The target is Transcriptional Coactivator p15 (PC4) from Clostridia, possibly just one domain of it: MITINKSGNEQLRIQSGTYKGIEYIDIRVYYYNAAQQEWKPSRKGVAFKRELLLEVVRALEQVAGEHKQQAS

The starting antibody Fv, numbered sequentially along each chain: VH: EVQLVESGGGLVQPGGSLRLSCAASGYTYSLYVDHWVRQAPGKGLEWVGYNFPLIGSSNYNEKFKGRFTISSDKSKNTAYLQMNSLRAEDTAVYYCSREDLETDPLYWGQGTLVTVSS VL: DIQMTQSPSSLSASVGDRVTITCRASQAISNKLAWYQQKPGKAPKLLIYSASTLNTGVPSRFSGSGSGTDFTLTISSLQPEDFATYYCQESYSFPDTFGQGTKVEIK

Predicted starting complex, target first:
Amino acid sequence: MITINKSGNEQLRIQSGTYKGIEYIDIRVYYYNAAQQEWKPSRKGVAFKRELLLEVVRALEQVAGEHKQQAS
Amino acid sequence: EVQLVESGGGLVQPGGSLRLSCAASGYTYSLYVDHWVRQAPGKGLEWVGYNFPLIGSSNYNEKFKGRFTISSDKSKNTAYLQMNSLRAEDTAVYYCSREDLETDPLYWGQGTLVTVSS
Amino acid sequence: DIQMTQSPSSLSASVGDRVTITCRASQAISNKLAWYQQKPGKAPKLLIYSASTLNTGVPSRFSGSGSGTDFTLTISSLQPEDFATYYCQESYSFPDTFGQGTKVEIK
Repeated sequence: MITINKSGNEQLRIQSGTYKGIEYIDIRVYYYNAAQQEWKPSRKGVAFKRELLLEVVRALEQVAGEHKQQAS
Repeated sequence: EVQLVESGGGLVQPGGSLRLSCAASGYTYSLYVDHWVRQAPGKGLEWVGYNFPLIGSSNYNEKFKGRFTISSDKSKNTAYLQMNSLRAEDTAVYYCSREDLETDPLYWGQGTLVTVSS
Repeated sequence: DIQMTQSPSSLSASVGDRVTITCRASQAISNKLAWYQQKPGKAPKLLIYSASTLNTGVPSRFSGSGSGTDFTLTISSLQPEDFATYYCQESYSFPDTFGQGTKVEIK
């Protein structure tokens, strides 16, 4: 599980899982529940079969390249 | 505190179709799988299939493949069981069940009765 | 498919008795086993998940043990409200399967 701080009480969590032989990736906003003193998953997220992971990574690299071209 | 309420059961003739609904409430959103399970009068529990909405995967007990379809509408927090080409042996109470992959508990609805007879 | 065999199919017991129900899987299922209680006209109620984890609100007289292929549900001191049918369910692989049930009756 990889955690990225999104805001004061929100994290972006990236994790992998398996359900009955189906491997998947979940990218989701977690929020801190002060009453229970624990992080909880939110409705805001995406999940996809692991077989799409490299395609998603390459797409994100393309988006990063567009920013790099603009920043010069 | 997750609550599941099935609806859409009733009397239908052989060869007919029926769509069952399972409305969920009272939960924080997490990774989940929705199951359908049935129980014929005086019989044990029989798994029908599941839908994993977030990855778009469904699987069925081979006995029902081609006749039953499980789907979901995440915006309404509702799972569906579409039953076609119904037979008398499909008469049962149909339950929905939600598996929370974060905490691993299973929540169950109260069931809805489907009666298939002439 | 994984076959789940429950034993016994039925039993008679008195209030206060220790009751043991077993479930055997046709292949290893790690700890992916749940126990349910069902009373006539009611939905199944989850008692135990992950073989030994007690579900919230379930009395501590219920316990589960085992891993791999052999699993046990124990009721340490049977109470009047425990007379019901009990099912095990494997969720290790597709398709899910249930045991045939064990009816616990008052003696």

Every structure and change in binding described here is predicted, not measured.

The first mutant, heavy-chain T28->I + Y29->P with light-chain S93->G, is superior by the score to the starting design. Contact with target R43 passes from heavy-chain position 29 to I28, and heavy-chain S30 now meets target R28. Light-chain S93 only grazed target K20, whereas G93 and nearby S91 both hydrogen-bond to it through their backbones. Glycine's flexibility may allow this, though no single replacement can be credited. This mutant becomes the incumbent, the design to beat.

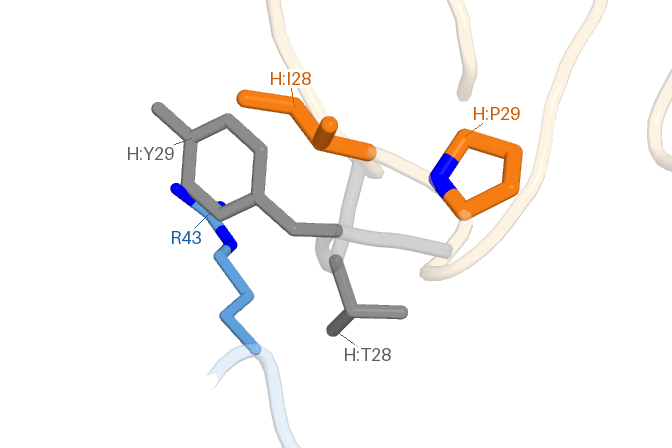
Heavy-chain T28->I + Y29->P near target R43, with the old binder laid onto the new pose; old side chains are gray, new ones orange and target residues blue. Each close-up shows one of several predicted models, with close polar atoms joined by dashes; some don't hold up in repeat predictions, and the text doesn't count them.

Heavy-chain I55->W + L101->G with light-chain S91->I + F94->M is far inferior by the score, and the model cannot place it reliably. In the incumbent, heavy-chain I55 sits against target Y24, A47, F48 and K49, where tryptophan may be too bulky. Glycine also removes the leucine side chain that rested on target Y19.

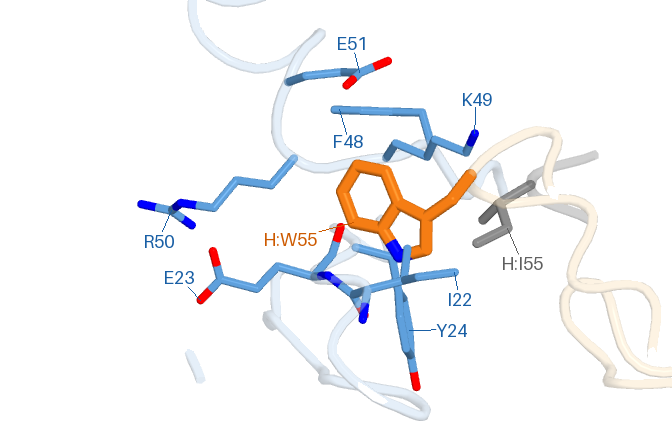
Heavy-chain I55->W, laid onto the incumbent's pose, near target Y24, F48 and K49.

Heavy-chain V33->I + S57->D + E99->G with light-chain G93->F is predicted to be very harmful. No trustworthy complex emerges, so only the old contacts offer clues. Heavy-chain V33 and E99 both touched target Y19, and glycine cannot supply the glutamate's hydrogen bond. Phenylalanine might also disturb the light-chain backbone beside target K20.

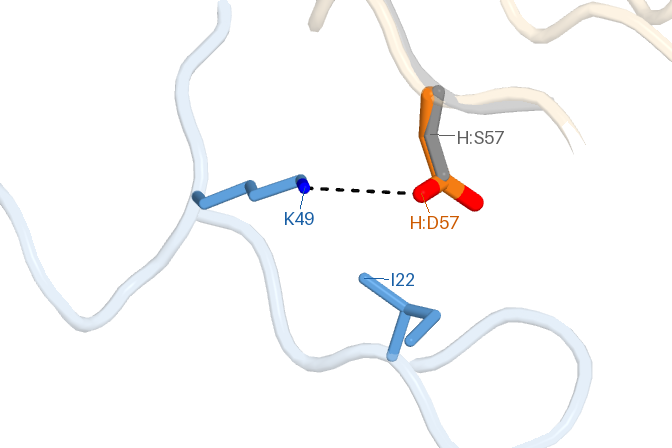
Heavy-chain S57->D beside target I22 and K49.

Heavy-chain S57->A with light-chain S30->Y + G93->S is predicted to be harmless but no improvement. The alanine skims target I22 and K49 as serine did, and light-chain position 30 still has no lasting contact. Light-chain position 93 loses its backbone bond to target K20, and heavy-chain L31 leaves target D26, so these contacts seem dispensable here. The incumbent stays.

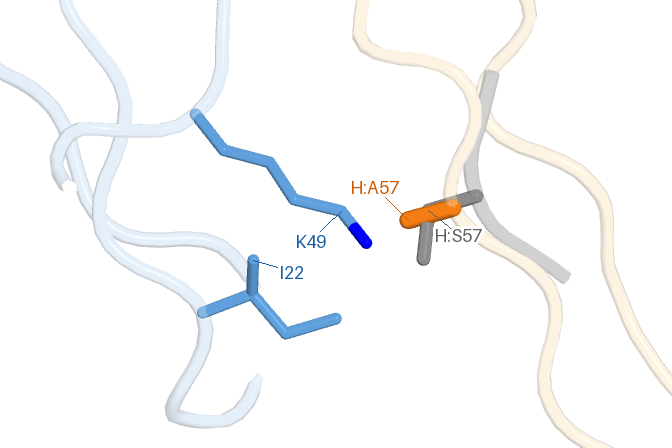
Heavy-chain S57->A beside target I22 and K49.

With heavy-chain V33->L + F52->M + S57->R and light-chain S91->Q, the antibody is much less likely to bind, by the model, and its placement is uncertain. Heavy-chain F52 lay against target Y19 and Y24, and flexible methionine may be a poor substitute for a flat ring. The arginine could also bring positive charge near target K49.

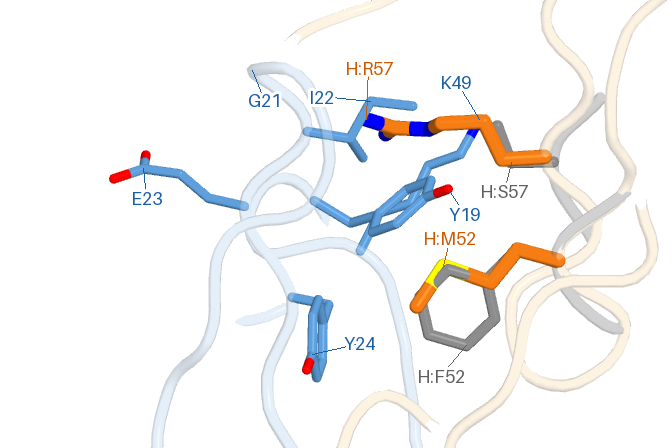
Heavy-chain F52->M + S57->R, laid onto the incumbent's pose, near target Y19, I22, Y24 and K49.

The next mutant, heavy-chain I28->Y + I55->E + S57->E with light-chain G93->Y, is far inferior by the score and has no dependable docking. Although target K49 is nearby, the patch that held heavy-chain I55 is largely nonpolar, and burying a glutamate there is probably costly. The tyrosines also alter positions that contacted target R43 and K20.

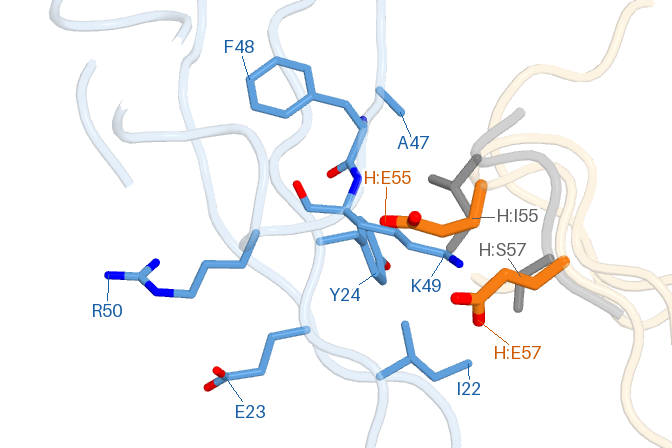
Heavy-chain I55->E + S57->E, laid onto the incumbent's pose, near target I22, Y24, A47, F48 and K49.

Heavy-chain S30->M + F52->S + L54->H is predicted to be strongly harmful, leaving the binding geometry unresolved. Heavy-chain S30 fitted against target R28 and P41 and hydrogen-bonded to the backbone of target S42, a spot methionine may overfill. Serine at heavy-chain position 52 gives up the ring that touched target Y19 and Y24.

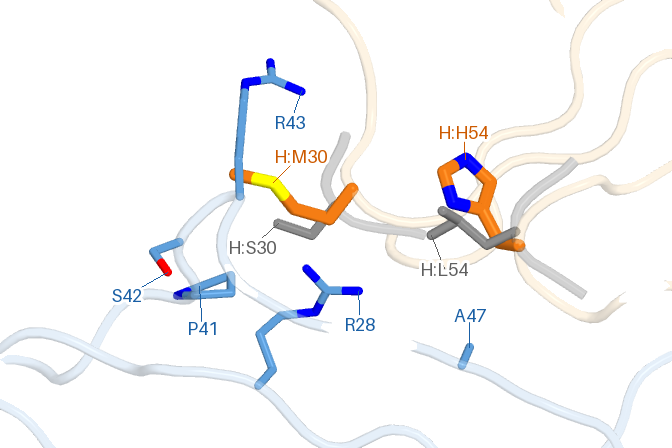
Heavy-chain S30->M + L54->H near target R28, P41, S42 and A47.

Heavy-chain L31->R + H35->Y + I55->V + S57->D makes the antibody much less likely to bind, by the model. Arginine might in principle pair with target D26, which heavy-chain L31 touched, but there is no credible structure to check. The larger tyrosine may spoil the hydrogen bond from heavy-chain H35 to target Y19, and valine offers the target Y24 patch less surface.

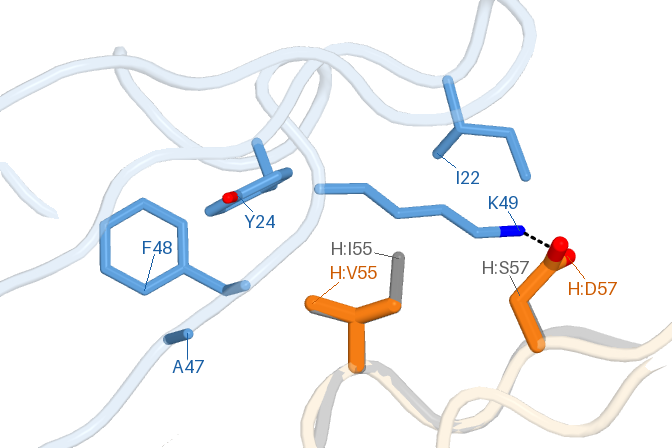
Heavy-chain I55->V + S57->D near target I22, Y24, A47, F48 and K49.

Heavy-chain I28->T + L31->I + F52->D with light-chain Y92->G is far inferior by the score, again without a reliable placement. The chief suspect is aspartate, a small charged group replacing the ring between target Y19 and Y24. The isoleucine that met target R43 and the leucine that met target D26 are gone too, so blame remains uncertain.

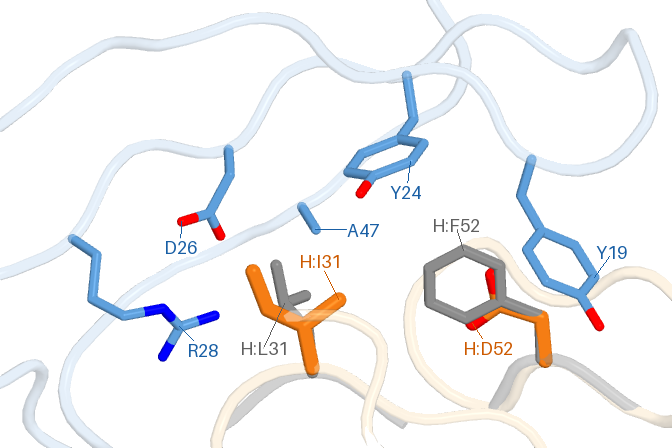
Heavy-chain L31->I + F52->D, laid onto the incumbent's pose, near target Y19, Y24 and D26.

Heavy-chain L54->S is predicted to be helpful. Leucine only brushed target R28 and A47, and serine brushes just A47, while heavy-chain S30 loses contact with target P41. The contacts therefore do not explain the gain. Perhaps a small polar residue suits this spot better than a poorly buried hydrophobic one. This mutant is the new incumbent.

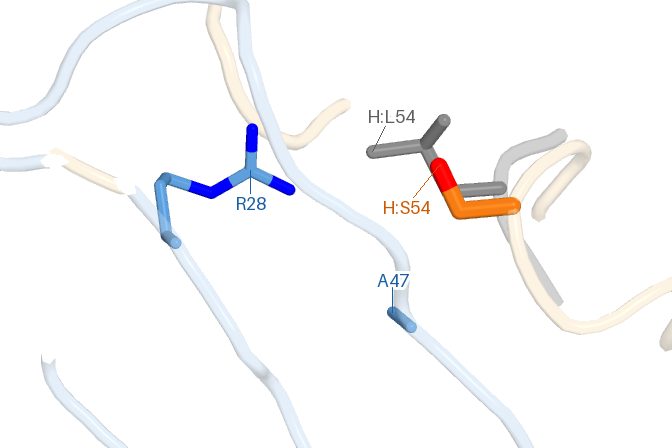
Heavy-chain L54->S beside target R28 and A47.

Heavy-chain F52->I + I55->L + L101->K with light-chain S91->N is predicted to be very harmful. On the heavy chain, I52 keeps target Y19 but loses Y24, L55 loses target K49, and Y50 parts from target K20. Heavy-chain K101 still touches target Y19, and light-chain N91 still hydrogen-bonds to target K20. The loss may reflect looser packing around the target's tyrosines.

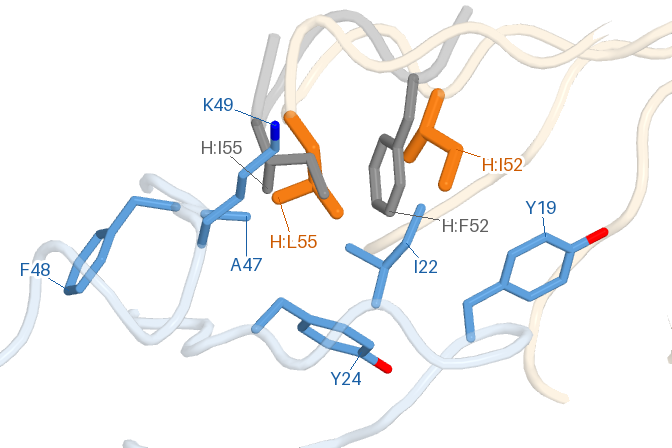
Heavy-chain F52->I + I55->L near target Y19, Y24, A47, F48 and K49.

Heavy-chain I55->F is far inferior by the score. Phenylalanine keeps the contacts with target Y24, A47, F48 and K49 and even adds I22, so the contacts alone do not account for the drop. A reasonable inference is that this patch favors isoleucine's compact, branched shape. Touching more of the target need not mean fitting it better.

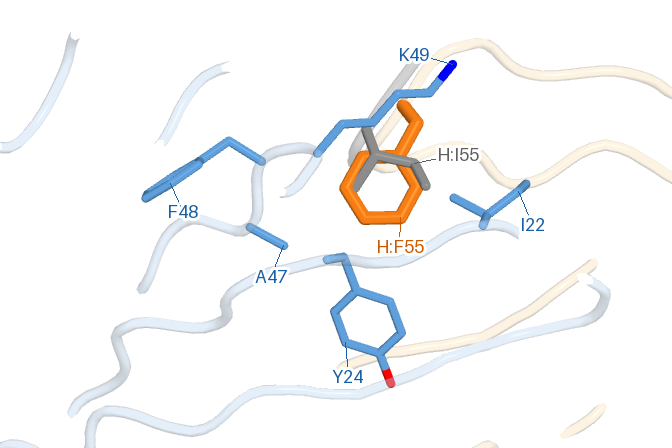
Heavy-chain I55->F against target I22, Y24, A47, F48 and K49.

Heavy-chain S54->R leaves the antibody less likely to bind, by the model. Where serine lightly touched target A47, arginine puts its positive charge close to target R28. Repulsion is the likely cause, and it fits a preference for something small and uncharged here.

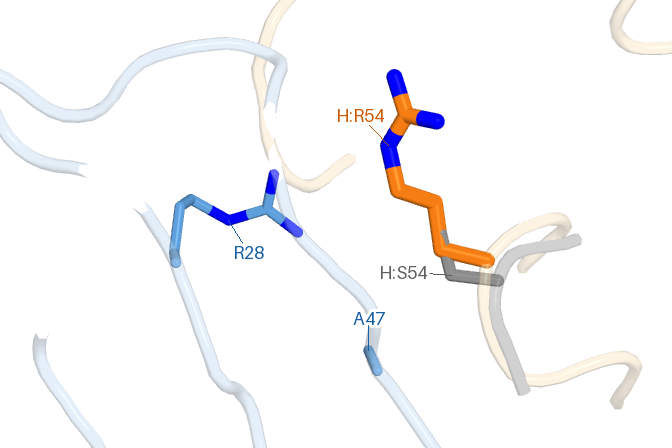
Heavy-chain S54->R beside target R28 and A47.

Heavy-chain S57->T is about level by the score. Serine just reached target I22 and K49, while threonine, with its extra methyl group, settles against I22. That closer contact brings no clear predicted benefit, and the incumbent keeps its serine.

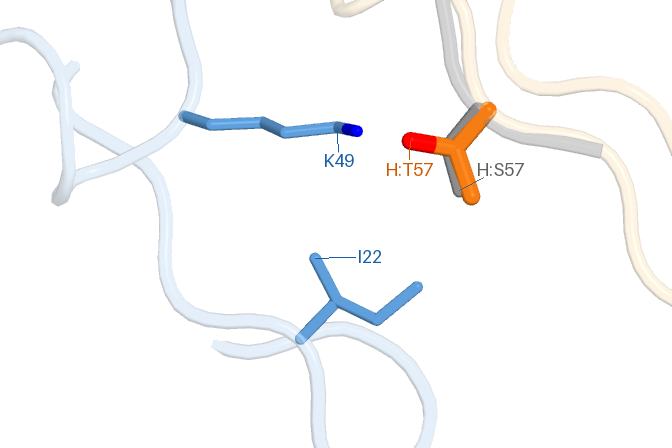
Heavy-chain S57->T beside target I22 and K49.

Heavy-chain S30->A + S57->A with light-chain I29->V + P95->T is superior by the score. Heavy-chain A30 keeps target R28 and regains P41, whose nonpolar ring may suit a methyl group. Light-chain T95 now grazes target K20, and neighboring F94 comes to rest against it, perhaps because removing proline relaxes the loop. Heavy-chain A57 remains marginal, and light-chain V29 stays off the target. Credit cannot be divided, and all four replacements enter the incumbent.

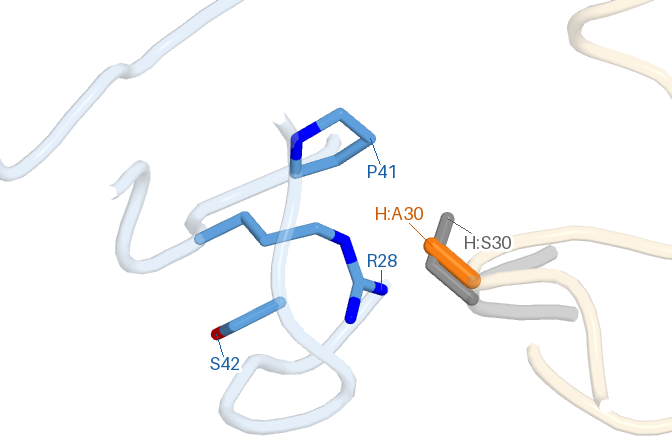
Heavy-chain S30->A near target R28, P41 and S42.

Heavy-chain L31->F + F52->L with light-chain S91->G + F94->H is much less likely to bind, by the model. Heavy-chain F31 keeps target D26 but trades Y24 for R28, and heavy-chain L52 retains only target Y19. Both positions thus abandon target Y24, a plausible cause. Light-chain G91 preserves its backbone bond to target K20, while H94 swaps nonpolar contact for a hydrogen bond to that lysine's backbone.

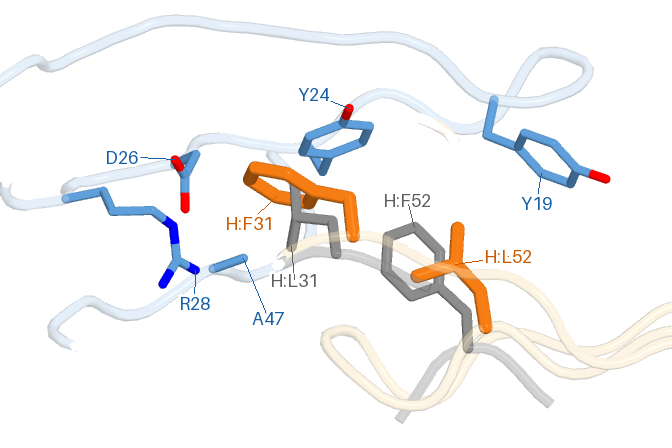
Heavy-chain L31->F + F52->L near target Y19, Y24, D26 and R28.

Heavy-chain Y50->R is predicted to be harmful. Arginine touches target Y19 and K20 as tyrosine did, but sets its charge beside the lysine's. Heavy-chain H35 loses its hydrogen bond to target Y19, and light-chain F94 loses target K20, suggesting that repulsion unsettles the surrounding contacts.

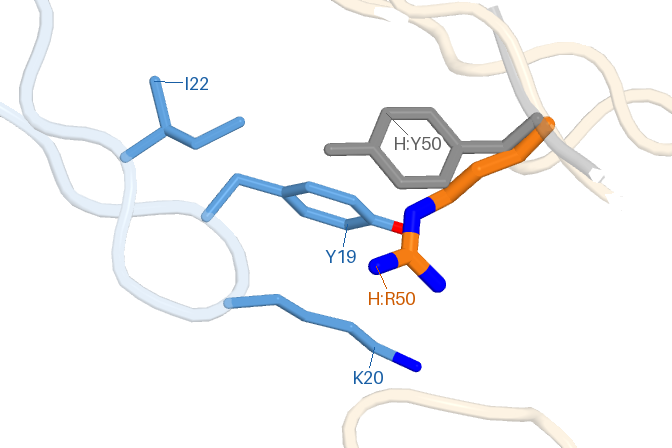
Heavy-chain Y50->R beside target Y19, K20 and I22.

The best design overall carries heavy-chain T28->I + Y29->P + S30->A + L54->S + S57->A and light-chain I29->V + S93->G + P95->T. It is far superior to the start by the score, and its interface is predicted with confidence.

Its sequence is: VH: EVQLVESGGGLVQPGGSLRLSCAASGYIPALYVDHWVRQAPGKGLEWVGYNFPSIGASNYNEKFKGRFTISSDKSKNTAYLQMNSLRAEDTAVYYCSREDLETDPLYWGQGTLVTVSS VL: DIQMTQSPSSLSASVGDRVTITCRASQAVSNKLAWYQQKPGKAPKLLIYSASTLNTGVPSRFSGSGSGTDFTLTISSLQPEDFATYYCQESYGFTDTFGQGTKVEIK

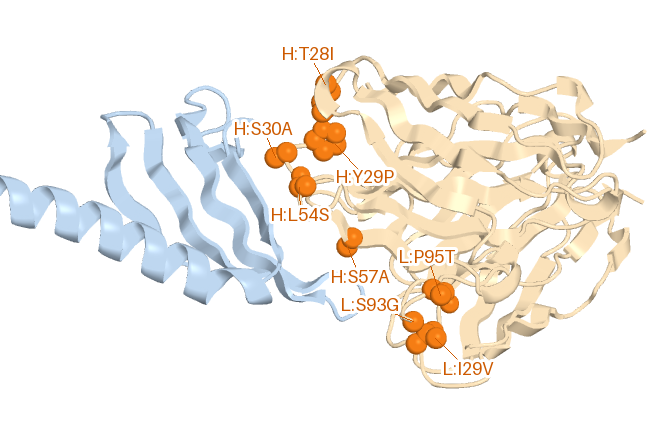
The whole final complex, with the target pale blue, the binder pale orange and side chains that differ from the start as orange spheres.

The predictions favor a binder that surrounds target Y19, K20 and Y24. Target Y19 takes nonpolar contact from heavy-chain V33, Y50, F52 and L101, and hydrogen bonds from heavy-chain H35 and E99. Target K20 takes a salt bridge from light-chain D96, backbone hydrogen bonds from light-chain S91 and G93, and the rings of light-chain F94 and heavy-chain Y50.

Around target Y24, the model favors heavy-chain L31, an aromatic F52 and a branched, hydrophobic I55. Every mutant altering F52 or I55 fares much worse, although only I55->F isolates the effect. At the edges, the favored heavy-chain residues are I28 against target R43, a small A30 against target R28 and P41, and serine at 54, with serine, alanine or threonine tolerated at 57.

The predictions argue against positive charge beside target K20 or R28, extra bulk at heavy-chain position 55, and replacements that give up contact with target Y24.